# Side-chain changes in a minibinder against a Tenacibaculum DUF1697 protein

The starting design was a 66-residue minibinder with four helices, modelled against a DUF1697 domain-containing protein from Tenacibaculum. All structures and effects on binding described here were computed rather than measured.

Target sequence: MKTYIILLRGINVSGKNKLPMVALRKLLETLGFENISTYIQSGNIALSASMAKEEIATTIADGIRNSFAYEVPVFVYSVEEWKDLIQRSPFRDKEEKQQYFTFLSQNITMSEMEGFAKNDTFLIIEDVVYVNVIDGYGNSKLSTLFFENKLNVKATTRNFNTTIKLLELATNINE

Starting design: SEEEELNVDLTEAQQSAVSAVVELLRKTGNADALEAAMRAVYENVLGRPPESRERLLRFFEQFLEQ

In helix 1 of the binder, Leu6 and Asn7 lay against the target's Ile40–Gln41 loop. From helix 2, Gln15 and Ser19 met target Gly15 and Ser14, while Leu25, Thr28 and the helix 3 residues Ala31 and Asp32 lined target Gly138, Asn139 and Lys141. In helix 4, Glu54 paired with target Lys97, Glu61 hydrogen-bonded to Tyr100, and Leu64 rested on Tyr137. The tail, Glu65 and Gln66, reached target Arg9, Thr144, Thr157 and Asn159.

Each mutant was made from, and compared with, the best design so far, called the reference. All changes refer to binder residues.

## Asn7Trp

Asn7Trp was predicted to destabilize the complex. Asn7 had hydrogen-bonded to the backbone of target Gln41, and the mutant could not be placed on the target reliably. The bulky indole may have been a poor substitute for a small amide beside this loop.

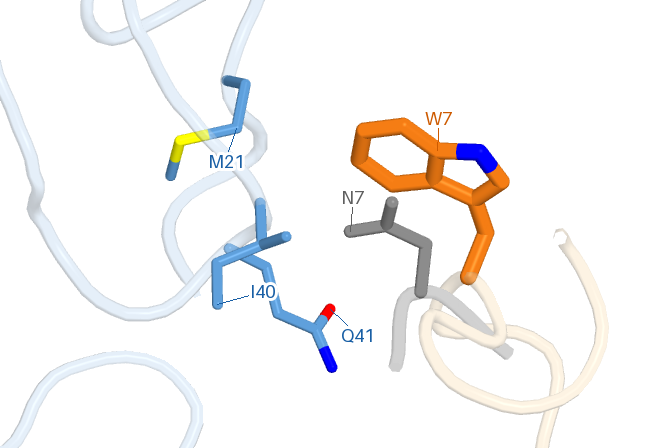
Asn7Trp, overlaid on the reference pose near target Met21, Ile40 and Gln41, with the old side chain gray, the new one orange and target residues blue. These views use one predicted model apiece and draw its polar contacts as dashes; the discussion ignores those that don't recur across predictions.

## Ser19Tyr, Ala31Gln, Glu65Leu and Gln66Glu

Together, Ser19Tyr, Ala31Gln, Glu65Leu and Gln66Glu were predicted to stabilize the complex greatly. Tyr19 exchanged serine's hydrogen bond to the target Ser14 backbone for one to Asn12, and lay against Asn12, Gly15 and Lys18. Gln31 made no consistent contact, where alanine had met target Gly138 and Asn139.

In the tail, Leu65 gave up hydrogen bonds to target Thr144 and Asn159 but nestled among Tyr100, Tyr137, Thr157 and Arg158. Glu66 turned a hydrogen bond with target Arg9 into a salt bridge, and its backbone bonded to Gly10 and Thr156. Burying leucine among aromatic rings and pairing opposite charges plausibly helped, although no single change could be credited. All four were carried forward in the new reference.

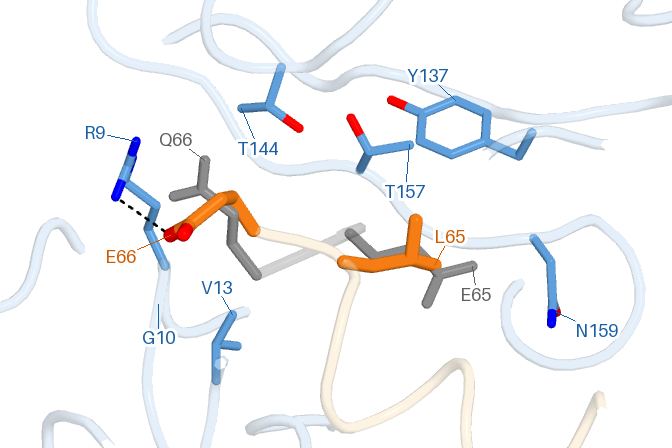
Gln66Glu and Glu65Leu with target Arg9, Gly10, Tyr137, Thr144 and Thr157.

## Glu66Pro

A large destabilization was predicted for Glu66Pro. The salt bridge to target Arg9 and the backbone bonds to Gly10 and Thr156 disappeared, and neighbouring Leu65 lost its hold on Thr157 and Arg158. Proline has neither a charge nor a backbone NH, and its rigidity probably unseated the tail.

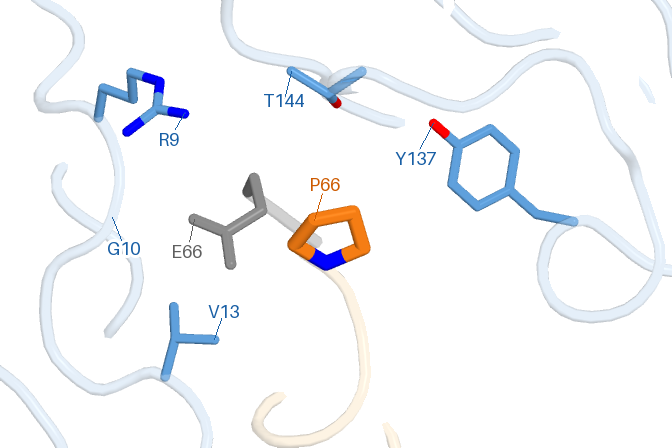
Glu66Pro near target Arg9, Gly10 and Thr144.

## Leu64Ala

Leu64Ala was also predicted to destabilize the complex strongly. Both side chains only grazed target Val13, so local contacts did not explain the result. Distant contacts were lost, including a salt bridge from binder Glu4 to target Lys165, suggesting that bulk at this helix 4 position supported the binder's overall fit.

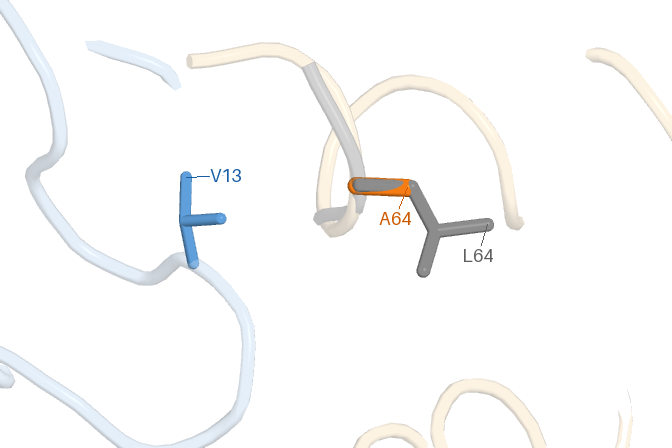
Leu64Ala beside target Val13.

## Leu64Val

With Leu64Val, predicted stability was essentially unchanged, and the reference was kept. Valine brushed target Val13 as leucine had. A branched hydrophobic side chain apparently supplied enough bulk where a methyl group had not.

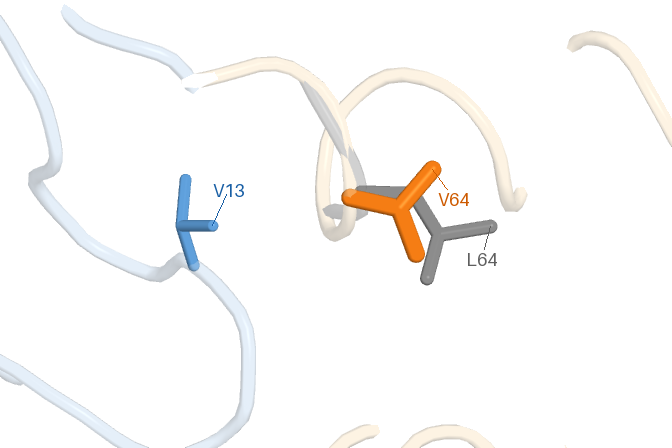
Leu64Val beside target Val13.

## Glu61Leu

Glu61Leu was predicted to destabilize the complex severely. Leucine still lay against target Tyr100 but could not reproduce glutamate's hydrogen bonds to Tyr100 and Asn159. This part of helix 4 therefore seemed to need a hydrogen-bond acceptor as well as close packing.

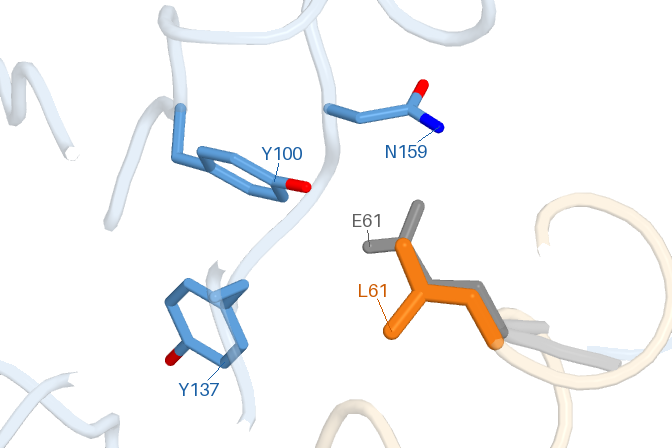
Glu61Leu with target Tyr100, Tyr137 and Asn159.

## Gln15Ser, Tyr19Asp, Leu65Glu and Glu66Gln

The combination of Gln15Ser, Tyr19Asp, Leu65Glu and Glu66Gln was predicted to be strongly destabilizing. The binder shifted, with Ser15 hydrogen-bonding to target Lys18 and Asp19 forming a salt bridge to it. The tail, back at its starting sequence, found backbone partners in target Gly10, Ile11 and Asn159, but lost the leucine packing and the Arg9 salt bridge. The new polar contacts apparently did not compensate, though the four effects could not be separated.

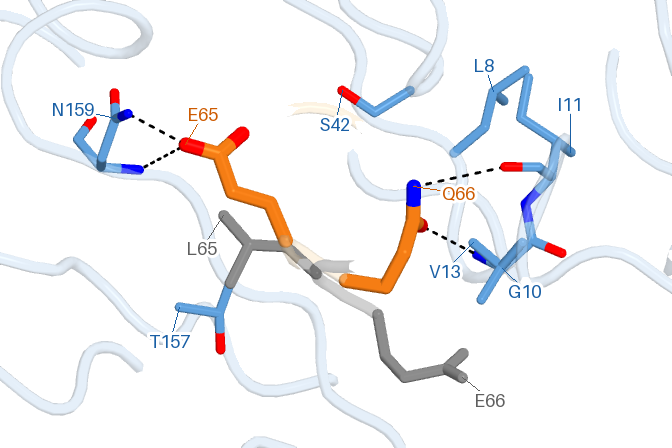
Glu66Gln and Leu65Glu with target Gly10, Ile11, Val13, Thr157 and Asn159.

## Phe63Ser

For Phe63Ser, the prediction was a large destabilization. Phe63, in helix 4, had rested on target Gln41 and made a backbone hydrogen bond with Ser14, whereas serine merely skimmed Asn12 and Val13. Binder Gln62 also lost contact with target Gln41. The ring had probably helped seat the helix between these loops.

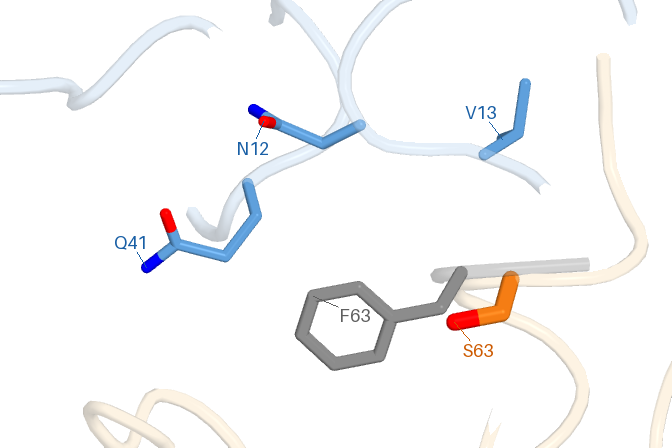
Phe63Ser near target Asn12, Val13 and Gln41.

## Gln15Asp, Tyr19Arg, Leu65Val and Glu66Arg

Introducing Gln15Asp, Tyr19Arg, Leu65Val and Glu66Arg was predicted to destabilize the complex greatly, and no dependable binding arrangement emerged. Arginines at positions 19 and 66 would have brought positive charge towards target Lys18 and Arg9, and valine had less reach than Leu65. Repulsion was a plausible contributor, but was not tested alone.

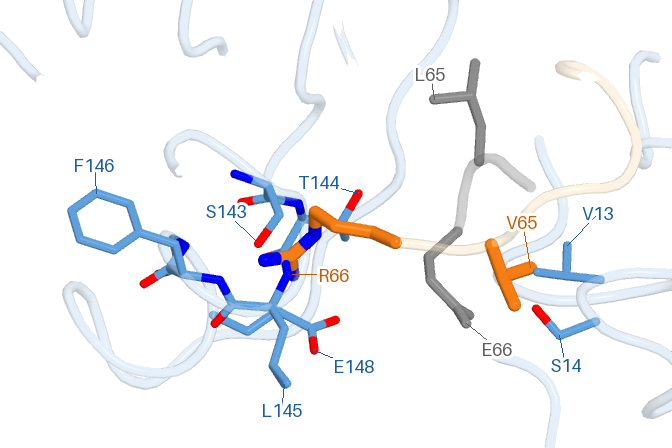
Glu66Arg and Leu65Val, overlaid on the reference pose near target Val13, Ser14, Thr144 and Leu145.

## Arg58Trp, Glu61Leu, Phe63Leu and Glu66Asp

A large destabilization was likewise predicted for Arg58Trp, Glu61Leu, Phe63Leu and Glu66Asp together, again without a reliable placement. The set included Glu61Leu, already costly by itself. It also enlarged a residue lying near target Lys97 and Tyr100, removed the ring at 63 and shortened the acid facing Arg9, with unknown individual effects.

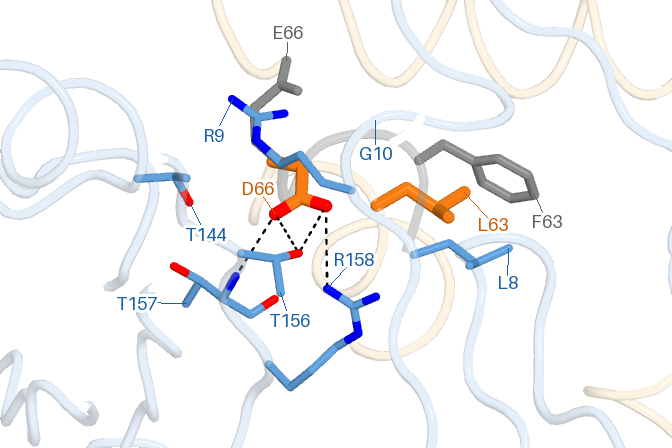
Glu66Asp and Phe63Leu with target Arg9, Gly10, Thr144, Thr156 and Arg158.

## Phe63Tyr

Phe63Tyr was predicted to stabilize the complex, and the mutant became the reference. Tyrosine only lightly touched target Asn12, Val13 and Gln41, and made no hydrogen bond of its own to the target. The binder shifted, however: Gln15 bonded to target Lys18, and Tyr19 engaged Val13 and the Ser14 backbone, while helix 1 lost contacts with Thr38, Tyr39 and Lys165. The benefit may have come from this reseating with the ring preserved.

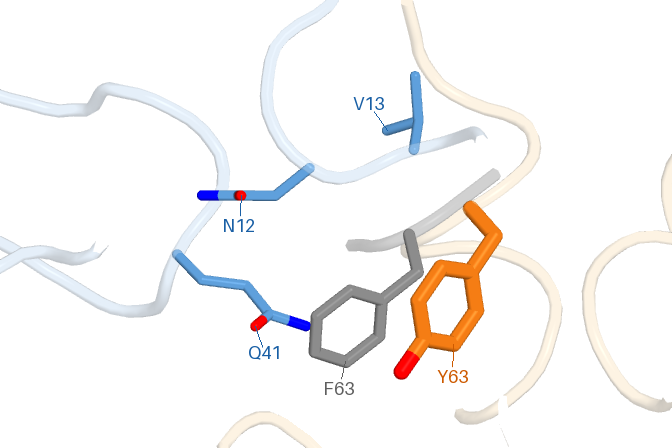
Phe63Tyr near target Asn12, Val13 and Gln41.

## Tyr63Glu

Tyr63Glu was predicted to destabilize the complex sharply. Glutamate lay against target Gln41, but the binder moved again, and the bonds from Gln15 to target Lys18 and from Tyr19 to Ser14 were lost. Taken with the serine mutant, this suggested that position 63 needed a large ring more than polarity.

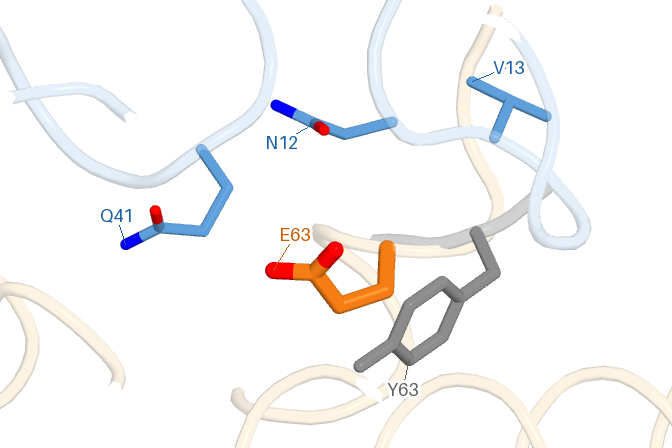
Tyr63Glu near target Asn12, Val13 and Gln41.

## Asn7Ala

The models indicated that Asn7Ala would destabilize the complex. In this reference Asn7 leaned on target Ile40, which alanine scarcely reached, and binder Gln31 and Asp32 also loosened from target Asn139. Since tryptophan had fared poorly too, a modestly sized polar residue seemed to suit the position.

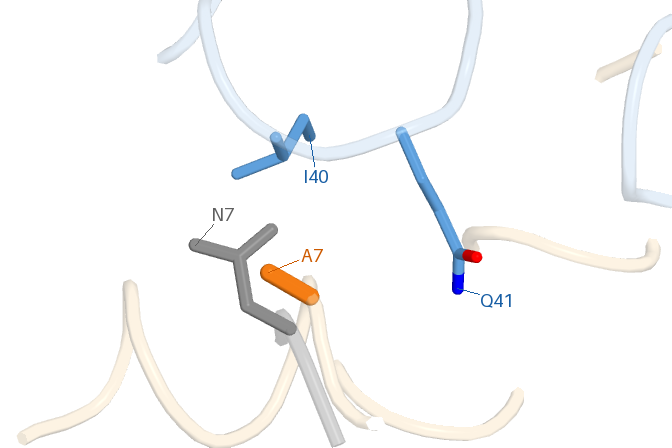
Asn7Ala beside target Ile40 and Gln41.

## Leu64Phe

Leu64Phe left predicted stability about the same and was not adopted. Leu64 now rested on target Tyr137, and phenylalanine extended this contact to Gly138, while binder Tyr19 lost its contacts with target Val13 and the Ser14 backbone. Gains and losses may have cancelled at a position tolerant of hydrophobic residues larger than alanine.

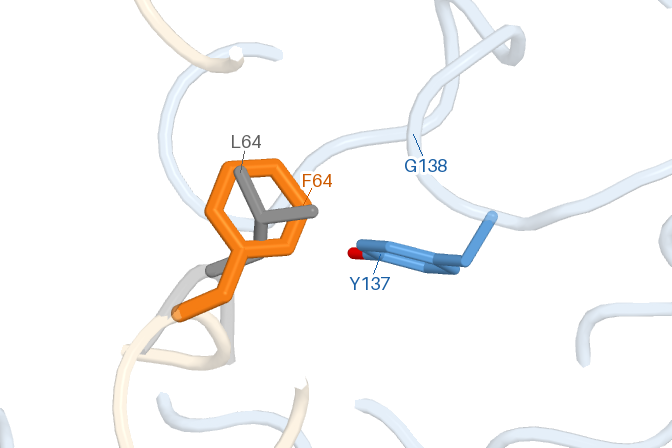
Leu64Phe beside target Tyr137 and Gly138.

## Asn7Gln, Tyr19Lys, Gln31His and Leu64Ala

Jointly, Asn7Gln, Tyr19Lys, Gln31His and Leu64Ala were predicted to destabilize the complex greatly. The mutant's position on the target was too uncertain to assign contacts. The replaced residues had met target Ile40, the Val13–Gly15 loop and Tyr137–Asn139, so several patches were altered at once. Only Leu64Ala had been tested alone, with a poor result on an earlier reference.

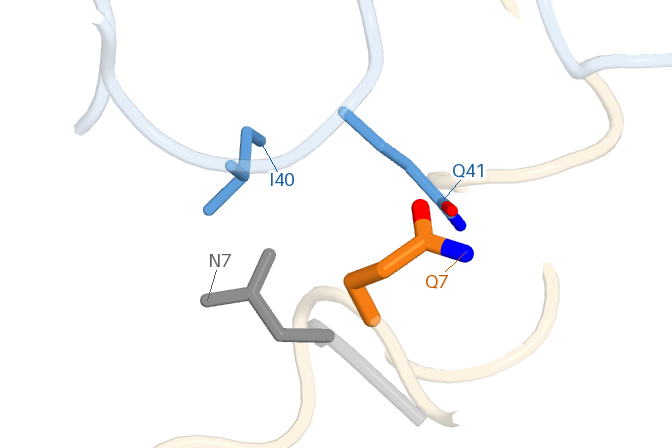
Asn7Gln, overlaid on the reference pose beside target Ile40 and Gln41.

## Gln31Val

Destabilization was predicted for Gln31Val. In this reference, Gln31 hydrogen-bonded to the backbone of target Gly138. Valine kept the packing against Gly138 and Asn139 but lost that bond, and binder Asp32 lost its bonds to Asn139. The exposed target backbone probably favored an amide partner over a nonpolar one.

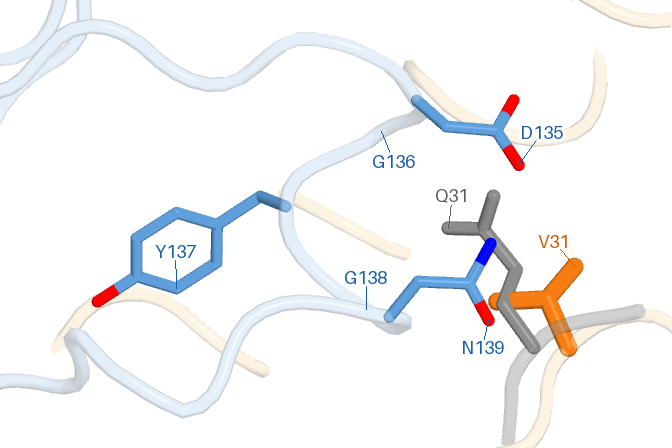
Gln31Val along target Asp135 to Asn139.

## Glu3Leu

Glu3Leu was predicted to be strongly destabilizing. Glutamate had only grazed target Tyr39, and leucine similarly grazed Ile40, so contacts at this helix 1 position did not explain the size of the effect. Elsewhere, binder Asn7 lost target Ile40 and Asp32 lost Asn139.

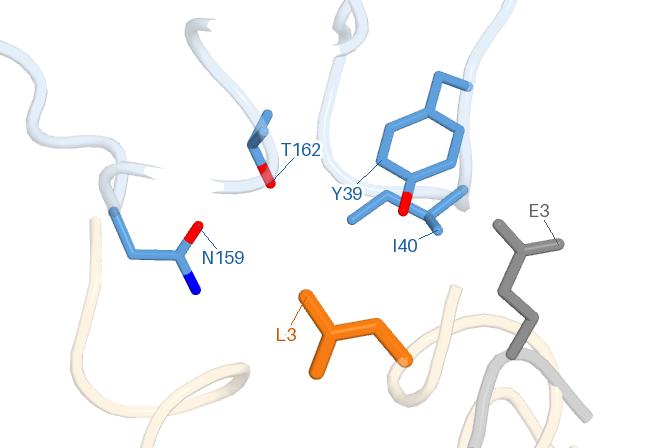
Glu3Leu near target Tyr39, Ile40, Asn159 and Thr162.

## Leu46Phe

Leu46Phe was predicted to stabilize the complex and was carried forward. Neither side chain at this helix 3 position made lasting contact with the target, yet binder Glu3 settled on target Tyr39 and the Leu6 backbone bonded to Gln41. The larger ring may have acted indirectly, by adjusting packing within the binder.

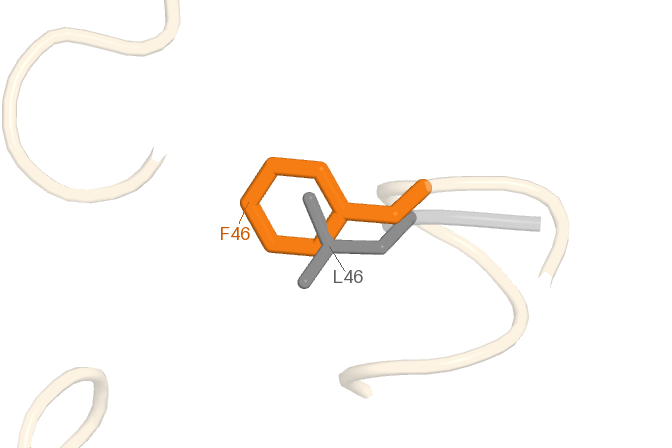
Leu46Phe, with no target residue close enough to be drawn.

## The final design

The Leu46Phe mutant was the best design overall, with a confidently modelled interface and a complex predicted to be far more stable than the starting one. It carried Ser19Tyr, Ala31Gln, Leu46Phe, Phe63Tyr, Glu65Leu and Gln66Glu.

Final design: SEEEELNVDLTEAQQSAVYAVVELLRKTGNQDALEAAMRAVYENVFGRPPESRERLLRFFEQYLLE

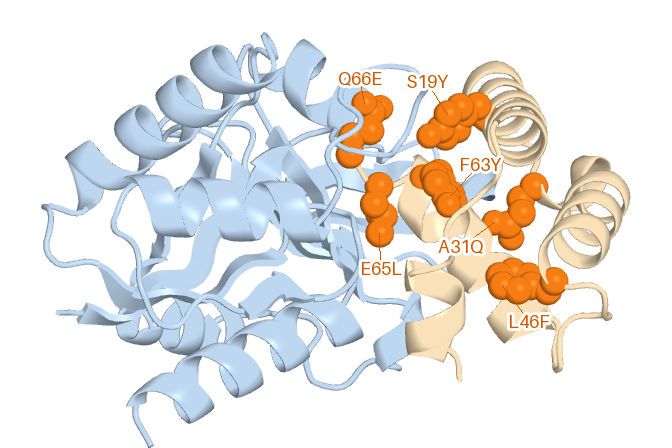
The final complex, with the target pale blue, the binder pale orange and side chains that differ from the start as orange spheres.

## What the target wants from a binder

The predictions favored an interface anchored by helix 4 and the tail. They called for a flexible acidic residue at 66 to meet target Arg9 and bond to the nearby backbone, and glutamate at 61 to hydrogen-bond with Tyr100 and Asn159. Position 63 did best with an aromatic ring near target Val13, preferably tyrosine, and position 64, by Tyr137, needed a hydrophobic residue at least as large as valine. Leucine at 65, among target Tyr100, Tyr137, Thr157 and Arg158, and tyrosine at 19, on the Val13–Gly15 loop, were also favored, though only tested alongside other changes.

Elsewhere, the models preferred glutamine at 31 for the target Gly138 backbone, with Asp32 bonded to Asn139, and retained Glu3 and Asn7 beside target Tyr39–Gln41. Phenylalanine at 46 helped without touching the target. The predictions argued against proline at 66, serine or glutamate at 63, alanine at 64, alanine or tryptophan at 7, and hydrophobic replacements for the polar residues at 3, 31 and 61.